Biochemist: Which surface of the glutamate mutase S-chain from Actinomycetes does this nanobody cover?

The target sequence is MTGLGSPGVVPRDDAPRGDVPRGDVPRGETGRLDVVVTGTSSDAHTWNLIYLELLLTEWGNRVTNLGPCVPDALLLDHCTARVPDLIVVSSVNGHGANDGLRLIGAIRETAELAATPVVIGGKLGTLGDGSAAWGPRLRDAGYDAVFDDSVGVLQFHGFLEKLRAEARC

The starting nanobody is EVQLVESGGGVVQPGGSLRLSCAASGFTSDDDPMSWVRQAPGKGPEWVSWIIQAVGSIFYADSVKGRFTISRDNSKNTLYLQMNSLRPEDTALYYCATDKIFFKPFESSSQGTLVTVSS

Modelled complex:
């Protein structure tokens, strides 16, 4: 971000370089969303989160990347202090489906976040049945969309455009 | 399963040009991002450019805008990076990646192609 080519360092919510007041982003033209990107508590991977941050920023959003190894309570504290327009959960360590089920339960039990859009993606692993059929179970638990390796960027981009249209109302 | 092989690196003087290629074997789709990532000695990885053909999105790092051009030839399943006006700070190992948007495209086992810009 110091030439803006550095991975994972494009505008942070406390970054001093060209610190951008949050009210300066035109909402009506691009439909800017406040998006939180987070890893799960068990997942130390960072590059999936950096990629999502860069992509979402390029698509015109204000992104807060909480990084890897985020405990559920930390995510909840951050998001209740400032409710985002979208929470993006990513995990690639193979435990993401189980961690994701636990996390969405906690999110939906939190009054401030009960209606907040939440998505999850990555290499989510298996539940105890050995199946990779995560989508219905995670959606039933409260995720608005699931982006495993069968779901491409068009579906994610379309999801964001839908949210932007709704936010302009 | 997609395998990616980079080529076209070498030693070049400042101001010179190189064209990198990334040949993919297996299936890729227009929906999948394809990226160039570089890693300079002693530094972390840096996204140089990506292209998402299906939505017409192209990204360039600010440090390369106006000098580098990404392109994709779907008929040859090949990704290119045209690098012009090269600078010593462009010296790095360059590798390509393709993945879904939630994966780690540059933790690949690929070897990459070395670009050295020096007088």
């Amino acid at each position: 971000m110091t030439g803006l080519g550095s991975p994972g360092v494009v505008p942070r919510d406390d970054a001093p370089r060209g610190d951008v007041p949050r009210g300066d982003v035109p909402r009506g033209e691009t439909g800017r969303l406040d998006v939180v990107v987070t890893g799960t508590s068990s997942d130390a991977h960072t590059w999936n989160l950096i990629y999502l941050e860069l992509l979402l920023t390029e698509w015109g959003n204000r992104v807060t990347n909480l990084g890897p190894c985020v405990p559920d309570a930390l995510l909840l504290d951050h998001c209740t202090a400032r409710v985002p327009d979208l929470i993006v959960v990513s995990s690639v360590n193979g435990h993401g489906a189980n961690d994701g089920l636990r996390l969405i339960g906690a999110i939906r039990e939190t009054a401030e976040l009960a209606a907040t859009p939440v998505v999850i993606g990555g290499k989510l692993g298996t539940l105890g049945d050995g199946s990779a059929a995560w989508g219905p179970r995670l959606r039933d638990a409260g995720y608005d969309a699931v982006f495993d390796d069968s779901v491409g960027v068009l579906q994610f981009h379309g999801f964001l455009e839908k949210l932007r249209a709704e936010a302009r109302c | 399963e997609v395998q990616l092989v980079e080529s076209g690196g070498g030693v070049v003087q400042p101001g010179g040009s190189l064209r990198l290629s990334c040949a993919a074997s297996g299936f890729t789709s227009d929906d999948d991002p394809m990226s160039w990532v570089r890693q300079a000695p002693g530094k972390g990885p840096e996204w140089v450019s990506w292209i998402i053909q299906a939505v017409g999105s192209i990204f360039y790092a600010d440090s390369v805008k106006g000098r580098f051009t990404i392109s994709r030839d779907n008929s040859k399943n090949t990704l290119y990076l045209q690098m012009n006006s090269l600078r010593p700070e462009d010296t790095a190992l360059y590798y390509c990646a393709t993945d879904k948007i939630f994966f780690k495209p540059f933790e690949s086992s690929s070897q990459g192609t070395l670009v050295t810009v020096s007088s």

Structural biologist: It covers a largely helical, hydrophobic face, including target Tyr51, Leu55 and Val153, and the adjoining loops. Numbering runs sequentially along each chain, without an antibody scheme. Every structure and every gain, loss or neutral effect here is computed rather than measured. Each design is compared with the reference, the best so far.

Biochemist: Frankly, is p.Asp31Ser with p.Trp50Met bad news for binding?

Structural biologist: Yes, predicted binding suffers. In the reference, binder Asp31 hydrogen-bonds to the backbone of target Val153 and Leu154, while binder Trp50 rests against target Tyr51, Leu54 and Leu55. Smaller replacements may weaken either patch, but the variant cannot be placed reliably.

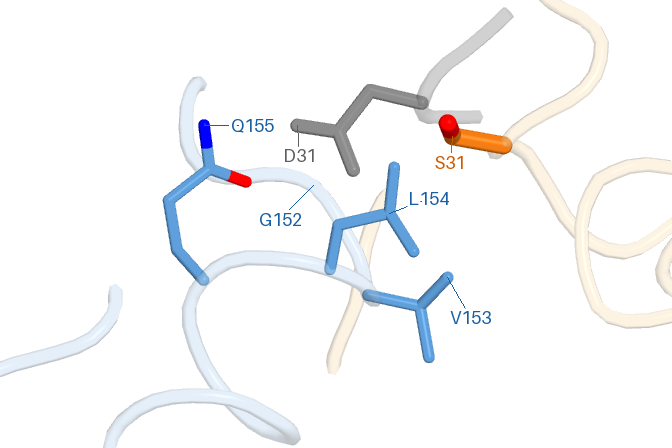
The p.Asp31Ser change near target Val153 and Leu154, with the old side chain gray, the new one orange and target residues blue. Dashes in these pictures mark polar contacts in a single prediction; the text goes by what most predictions agree on, which may be fewer bonds.

Biochemist: What is your best estimate for p.Pro33Leu with p.Ile101Glu: stronger, weaker or preserved binding?

Structural biologist: Weaker, by this prediction. Binder Pro33 touches target Tyr51, and binder Ile101 lies among target Tyr51, Leu55, Val153 and Phe156. Burying a carboxylate there is probably costly, though the new contacts are uncertain and the leucine may contribute.

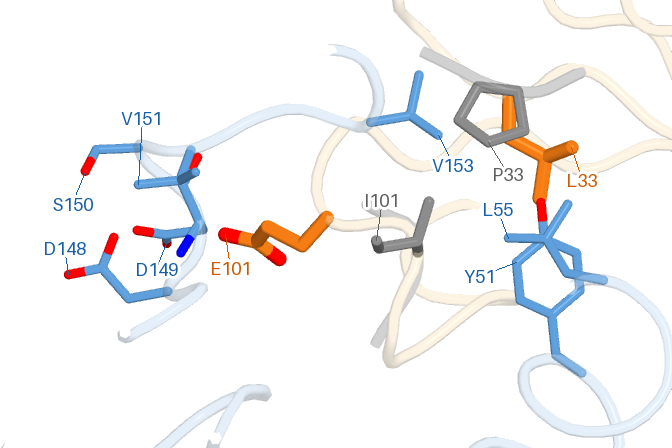
The p.Ile101Glu and p.Pro33Leu changes overlaid on the earlier pose, near target Tyr51, Leu55 and Val153.

Biochemist: Does the design with p.Val55Ile and p.Pro105Ile hold on more tightly?

Structural biologist: Seemingly yes, as modelled, and it becomes the reference. Binder Ile55 keeps valine's contacts with target Leu154 and His157 and also reaches target Trp59. Binder Pro105 only grazes target Tyr51, and its replacement finds no lasting partner. The nanobody shifts, forming a salt bridge from its Glu107 to target Lys123 while its Asp31 loses the hydrogen bond to target Val153. Neither change can take sole credit.

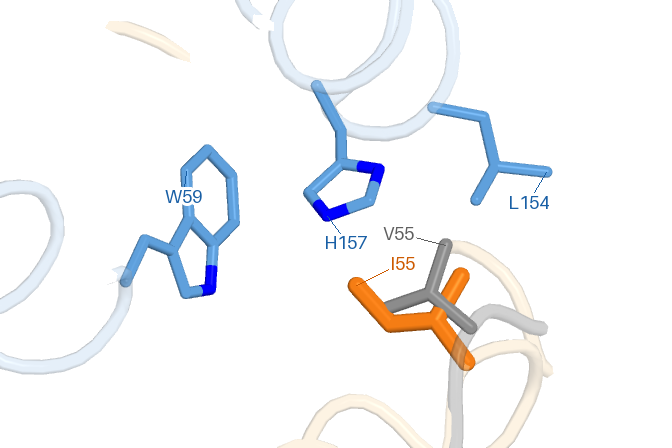
The p.Val55Ile change beside target Trp59, Leu154 and His157.

Biochemist: Is p.Phe102Arg bad news for binding?

Structural biologist: Yes, computed binding suffers badly. Binder Phe102 nestles among target residues including Leu52, Val88, Gly121, Phe147 and Phe156. Arginine yields no dependable arrangement, presumably because this largely nonpolar pocket cannot compensate for stripping water from a charge.

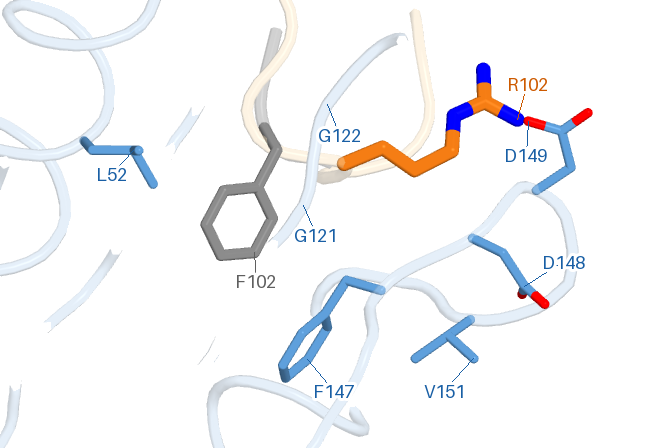
The p.Phe102Arg change near target Leu52, Gly121 and Phe147.

Biochemist: Would you estimate that p.Ala54Gly with p.Ile55Asn strengthens, weakens or preserves binding?

Structural biologist: Weakens it greatly, by this prediction. Binder Ala54 and Ile55 both lean on target Leu154, with the isoleucine also meeting target Trp59 and His157. The variant's placement is unresolved, but removing a methyl and introducing a polar amide plausibly erodes that hydrophobic cover.

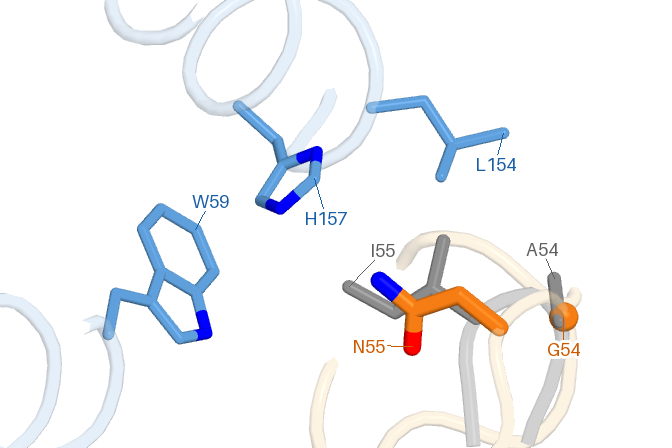
The p.Ile55Asn and p.Ala54Gly changes overlaid on the earlier pose, beside target Trp59, Leu154 and His157.

Biochemist: Does combining p.Pro33Asn, p.Ile55Val and p.Phe59Ala tighten the hold?

Structural biologist: Seemingly not; the predicted grip loosens sharply, with no trustworthy geometry. In the reference, binder Pro33 meets target Val153, binder Ile55 reaches target Trp59, and binder Phe59 covers target Leu54. Each change removes nonpolar surface, a possible cause, but their effects cannot be separated.

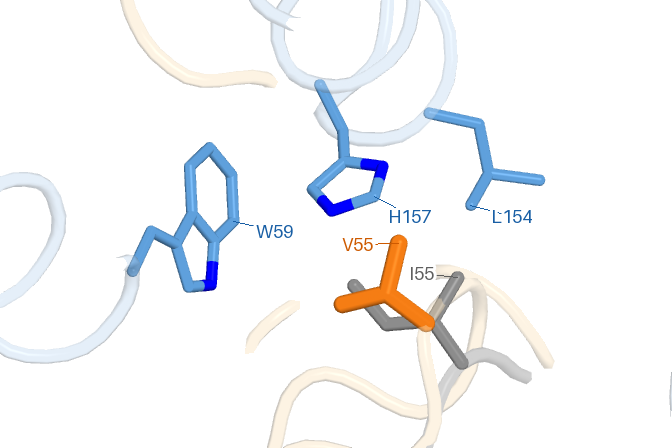
The p.Ile55Val change overlaid on the earlier pose, near target Trp59, Leu154 and His157.

Biochemist: Plainly, is p.Trp50Val with p.Lys104Tyr bad news?

Structural biologist: Yes, predicted binding falls steeply. Binder Trp50 spans target Tyr51, Leu55 and Glu58, and binder Lys104 lies against target Lys123. Valine probably cannot cover what an indole does, and tyrosine lacks lysine's flexibility, though no reliable complex shows which matters.

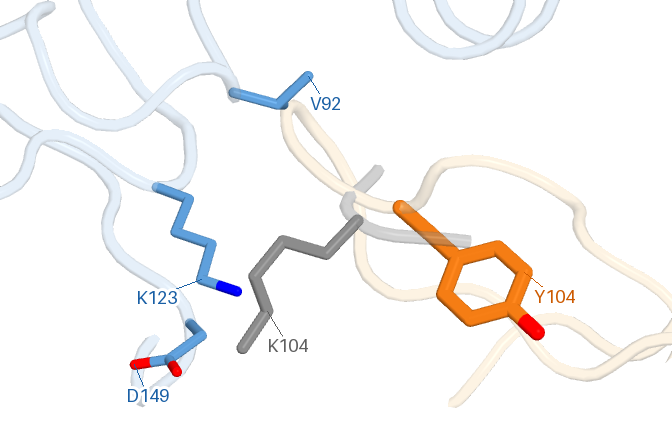
The p.Lys104Tyr change near target Val92, Lys123 and Asp149.

Biochemist: And your best estimate of what p.Ile101Thr does to binding?

Structural biologist: Roughly preserves it, by this prediction, so the reference stays. Here binder Ile101 touches target Val153 and Phe156, while threonine keeps only the latter. Its similar branched shape may make it tolerable despite the hydroxyl.

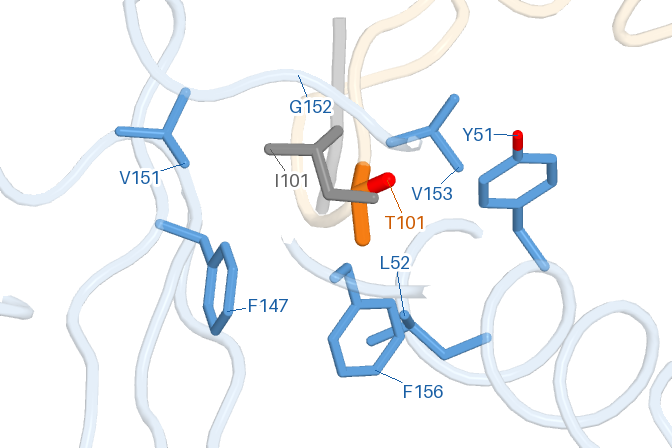
The p.Ile101Thr change near target Tyr51, Val153 and Phe156.

Biochemist: Does the design with p.Asp31Glu, p.Ile55Val and p.Phe103Gly grip more tightly?

Structural biologist: Seemingly yes, as computed, and all three carry forward. Binder Asp31 only touches target Leu154, whereas Glu31, in a shifted pose, hydrogen-bonds to the backbone of target Val153 and Leu154. Binder Val55 trades target Trp59 and Leu154 for Val153, keeping His157. Binder residue 103 gives up target Leu52 and merely brushes the surface. Losing its ring may let the loop settle differently, but that change is not isolated.

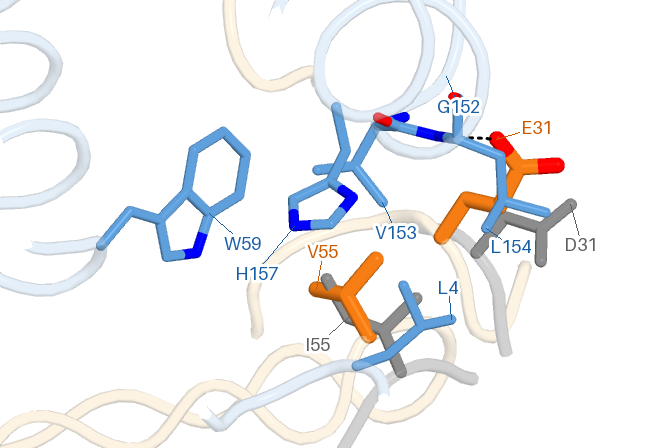
The p.Ile55Val and p.Asp31Glu changes near target Trp59, Val153, Leu154 and His157.

Biochemist: Is p.Pro33Val with p.Ile105Pro bad news for binding?

Structural biologist: No, good news: predicted binding rises, making this the reference. Binder Val33 keeps proline's contact with target Tyr51. Binder Ile105 also touches that tyrosine, whereas Pro105 sits against target Trp47 and Asn48. The pose adjusts, and binder Ser57 gains a hydrogen bond to target Trp59. Relocating a rigid proline may help both loops fit.

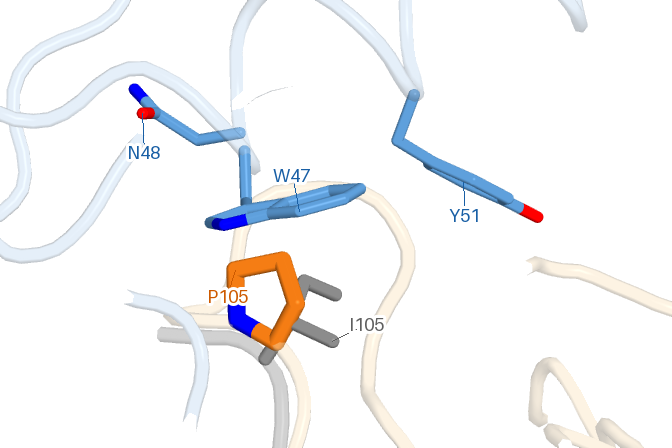
The p.Ile105Pro change beside target Trp47, Asn48 and Tyr51.

Biochemist: Do you expect p.Glu31Leu with p.Trp50Met to strengthen, weaken or preserve binding?

Structural biologist: Weaken it greatly, by this prediction. Binder Leu31 cannot reproduce glutamate's hydrogen bonds to the target backbone and has no stable contact. Binder Met50 keeps target Tyr51 but loses Leu55. The nanobody moves, and contacts gained elsewhere apparently fail to compensate.

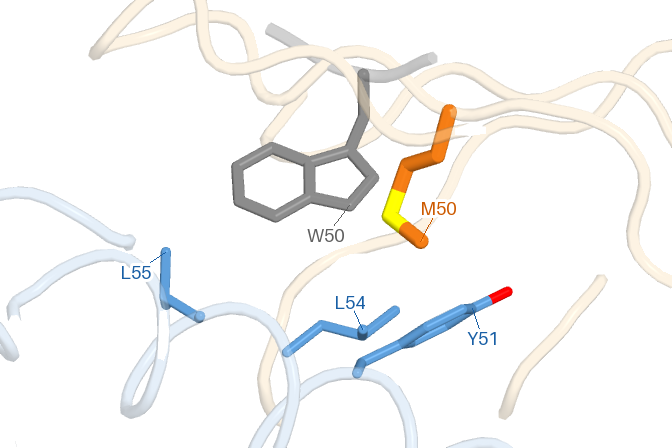
The p.Trp50Met change near target Tyr51, Leu54 and Leu55.

Biochemist: Does the p.Glu31Asp design hold the target more tightly?

Structural biologist: Seemingly yes, in the model, and it becomes the reference. Binder Asp31 retains glutamate's contacts and adds a hydrogen bond between its own backbone and that of target Val153. That valine begins a helix, where exposed backbone amides suit a carboxylate. The shorter side chain probably draws the binder loop closer.

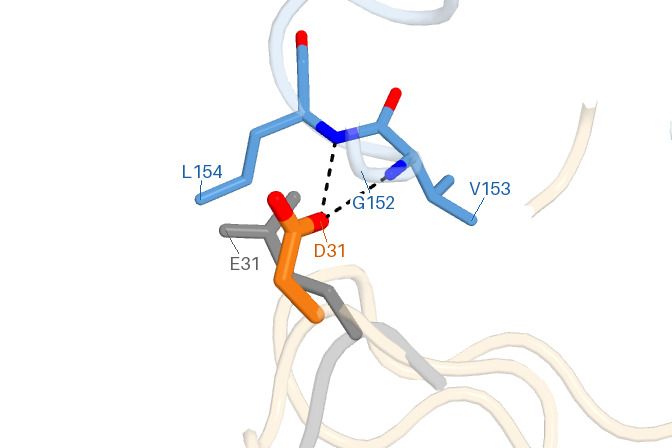
The p.Glu31Asp change beside target Gly152, Val153 and Leu154.

Biochemist: Candidly, is p.Ser57Asp with p.Gly103Lys bad news?

Structural biologist: Yes, expected binding drops heavily, and no convincing placement emerges. Binder Ser57 hydrogen-bonds to target Trp59, while binder Gly103 skims target Asn48, Val92 and Asp149. Aspartate might disturb that bond, or lysine might crowd the loop.

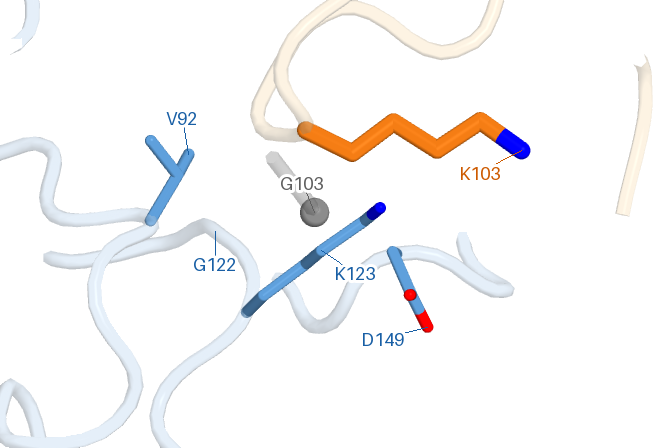
The p.Gly103Lys change near target Val92, Lys123 and Asp149.

Biochemist: What is your estimate for p.Asp31Tyr: stronger, weaker or similar binding?

Structural biologist: Far weaker, by this prediction. Binder Tyr31 loses aspartate's hydrogen bonds to target Val153 and Leu154 and finds no consistent partner. As the pose shifts, binder Val33 leaves target Tyr51 and binder Trp50 leaves target Leu55, suggesting that the small carboxylate helps position the wider interface.

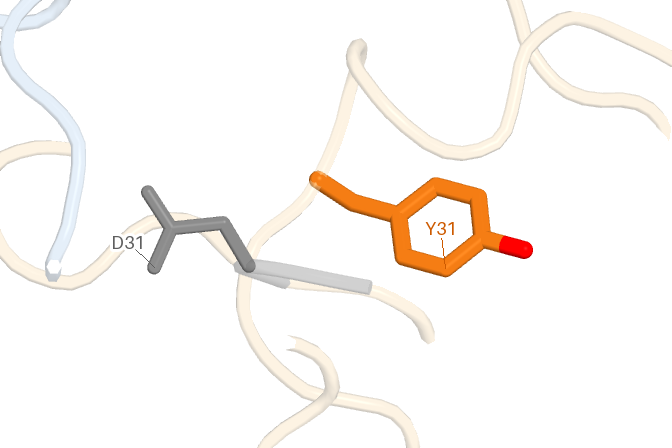
The p.Asp31Tyr change with the old binder overlaid on the new pose and no target residue near enough to draw.

Biochemist: Does p.Lys104Asp give a tighter hold?

Structural biologist: Seemingly not; the modelled grip is much looser. Binder Lys104 lies against target Val92 and Lys123, but aspartate keeps only the valine. The pose moves, and binder Ser57 loses its hydrogen bond to target Trp59. An acid near a target lysine sounds attractive, yet side-chain reach may matter more here.

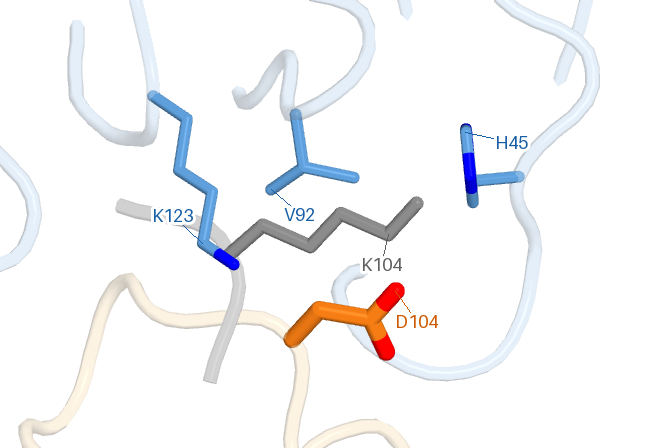
The p.Lys104Asp change near target His45, Val92 and Lys123.

Biochemist: Is p.Asp31Glu with p.Ile101Phe bad news for binding?

Structural biologist: Yes, predicted binding suffers severely. Binder Glu31 lacks the backbone-to-backbone bond with target Val153. Binder Phe101 keeps most of isoleucine's neighbours, exchanging target Trp59 for Tyr51 and Gly152, but the nanobody shifts and its Pro45 and Ile52 lose contacts. The ring may be too bulky, although glutamate alone already ranks below aspartate.

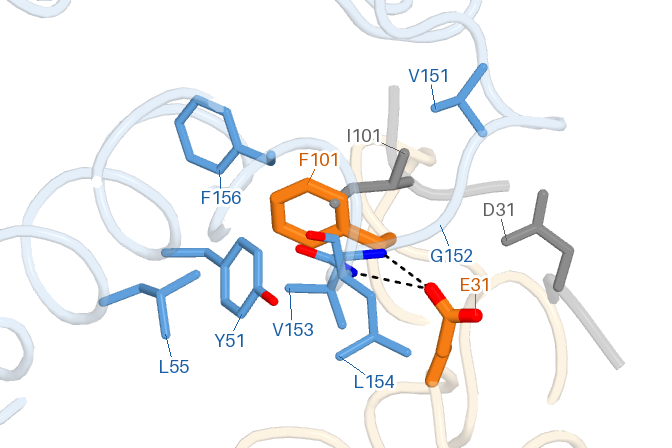
The p.Ile101Phe and p.Asp31Glu changes near target Tyr51, Leu55, Val153 and Phe156.

Biochemist: Which design ranks best overall?

Structural biologist: The reference reached with p.Glu31Asp ranks far above the start, with a confidently predicted interface. Because several changes revert, it differs from the start only by p.Pro33Val and p.Phe103Gly.

Its sequence is EVQLVESGGGVVQPGGSLRLSCAASGFTSDDDVMSWVRQAPGKGPEWVSWIIQAVGSIFYADSVKGRFTISRDNSKNTLYLQMNSLRPEDTALYYCATDKIFGKPFESSSQGTLVTVSS

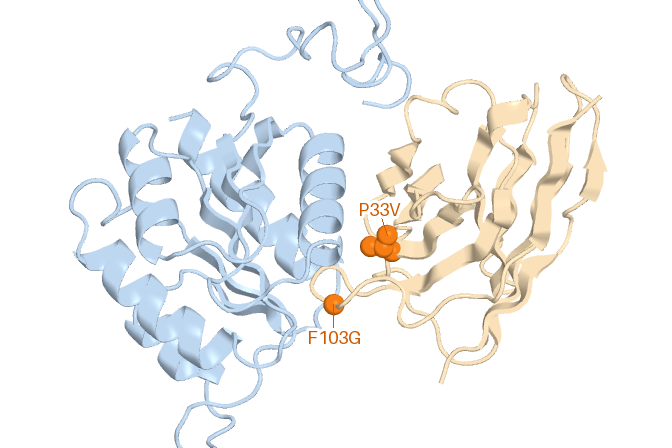
The whole final complex, with the target pale blue, the binder pale orange and side chains differing from the start as orange spheres.

Biochemist: So what does this target want from a binder?

Structural biologist: The predictions favor a polar anchor beside broad hydrophobic contact. At binder position 31, aspartate best suits the backbone of target Val153 and Leu154, followed by glutamate. Binder Phe102 supplies an aromatic ring for the nonpolar pocket, while position 101 seems to suit a modest branched residue: isoleucine, or threonine in one background. Binder Lys104 offers a long side chain to target Val92 and Lys123.

Evidence from combined changes is less direct. In the binder, it favors a broad Trp50 over target Leu55, small or branched nonpolar residues at 33, 54 and 55, Ser57 for hydrogen bonding, and a loop carrying Gly103 and Pro105. The predictions argue against tyrosine at binder position 31, arginine at 102 and aspartate at 104, and more tentatively against leucine at 31, shrinking residue 50, or putting a charge or large ring at 101.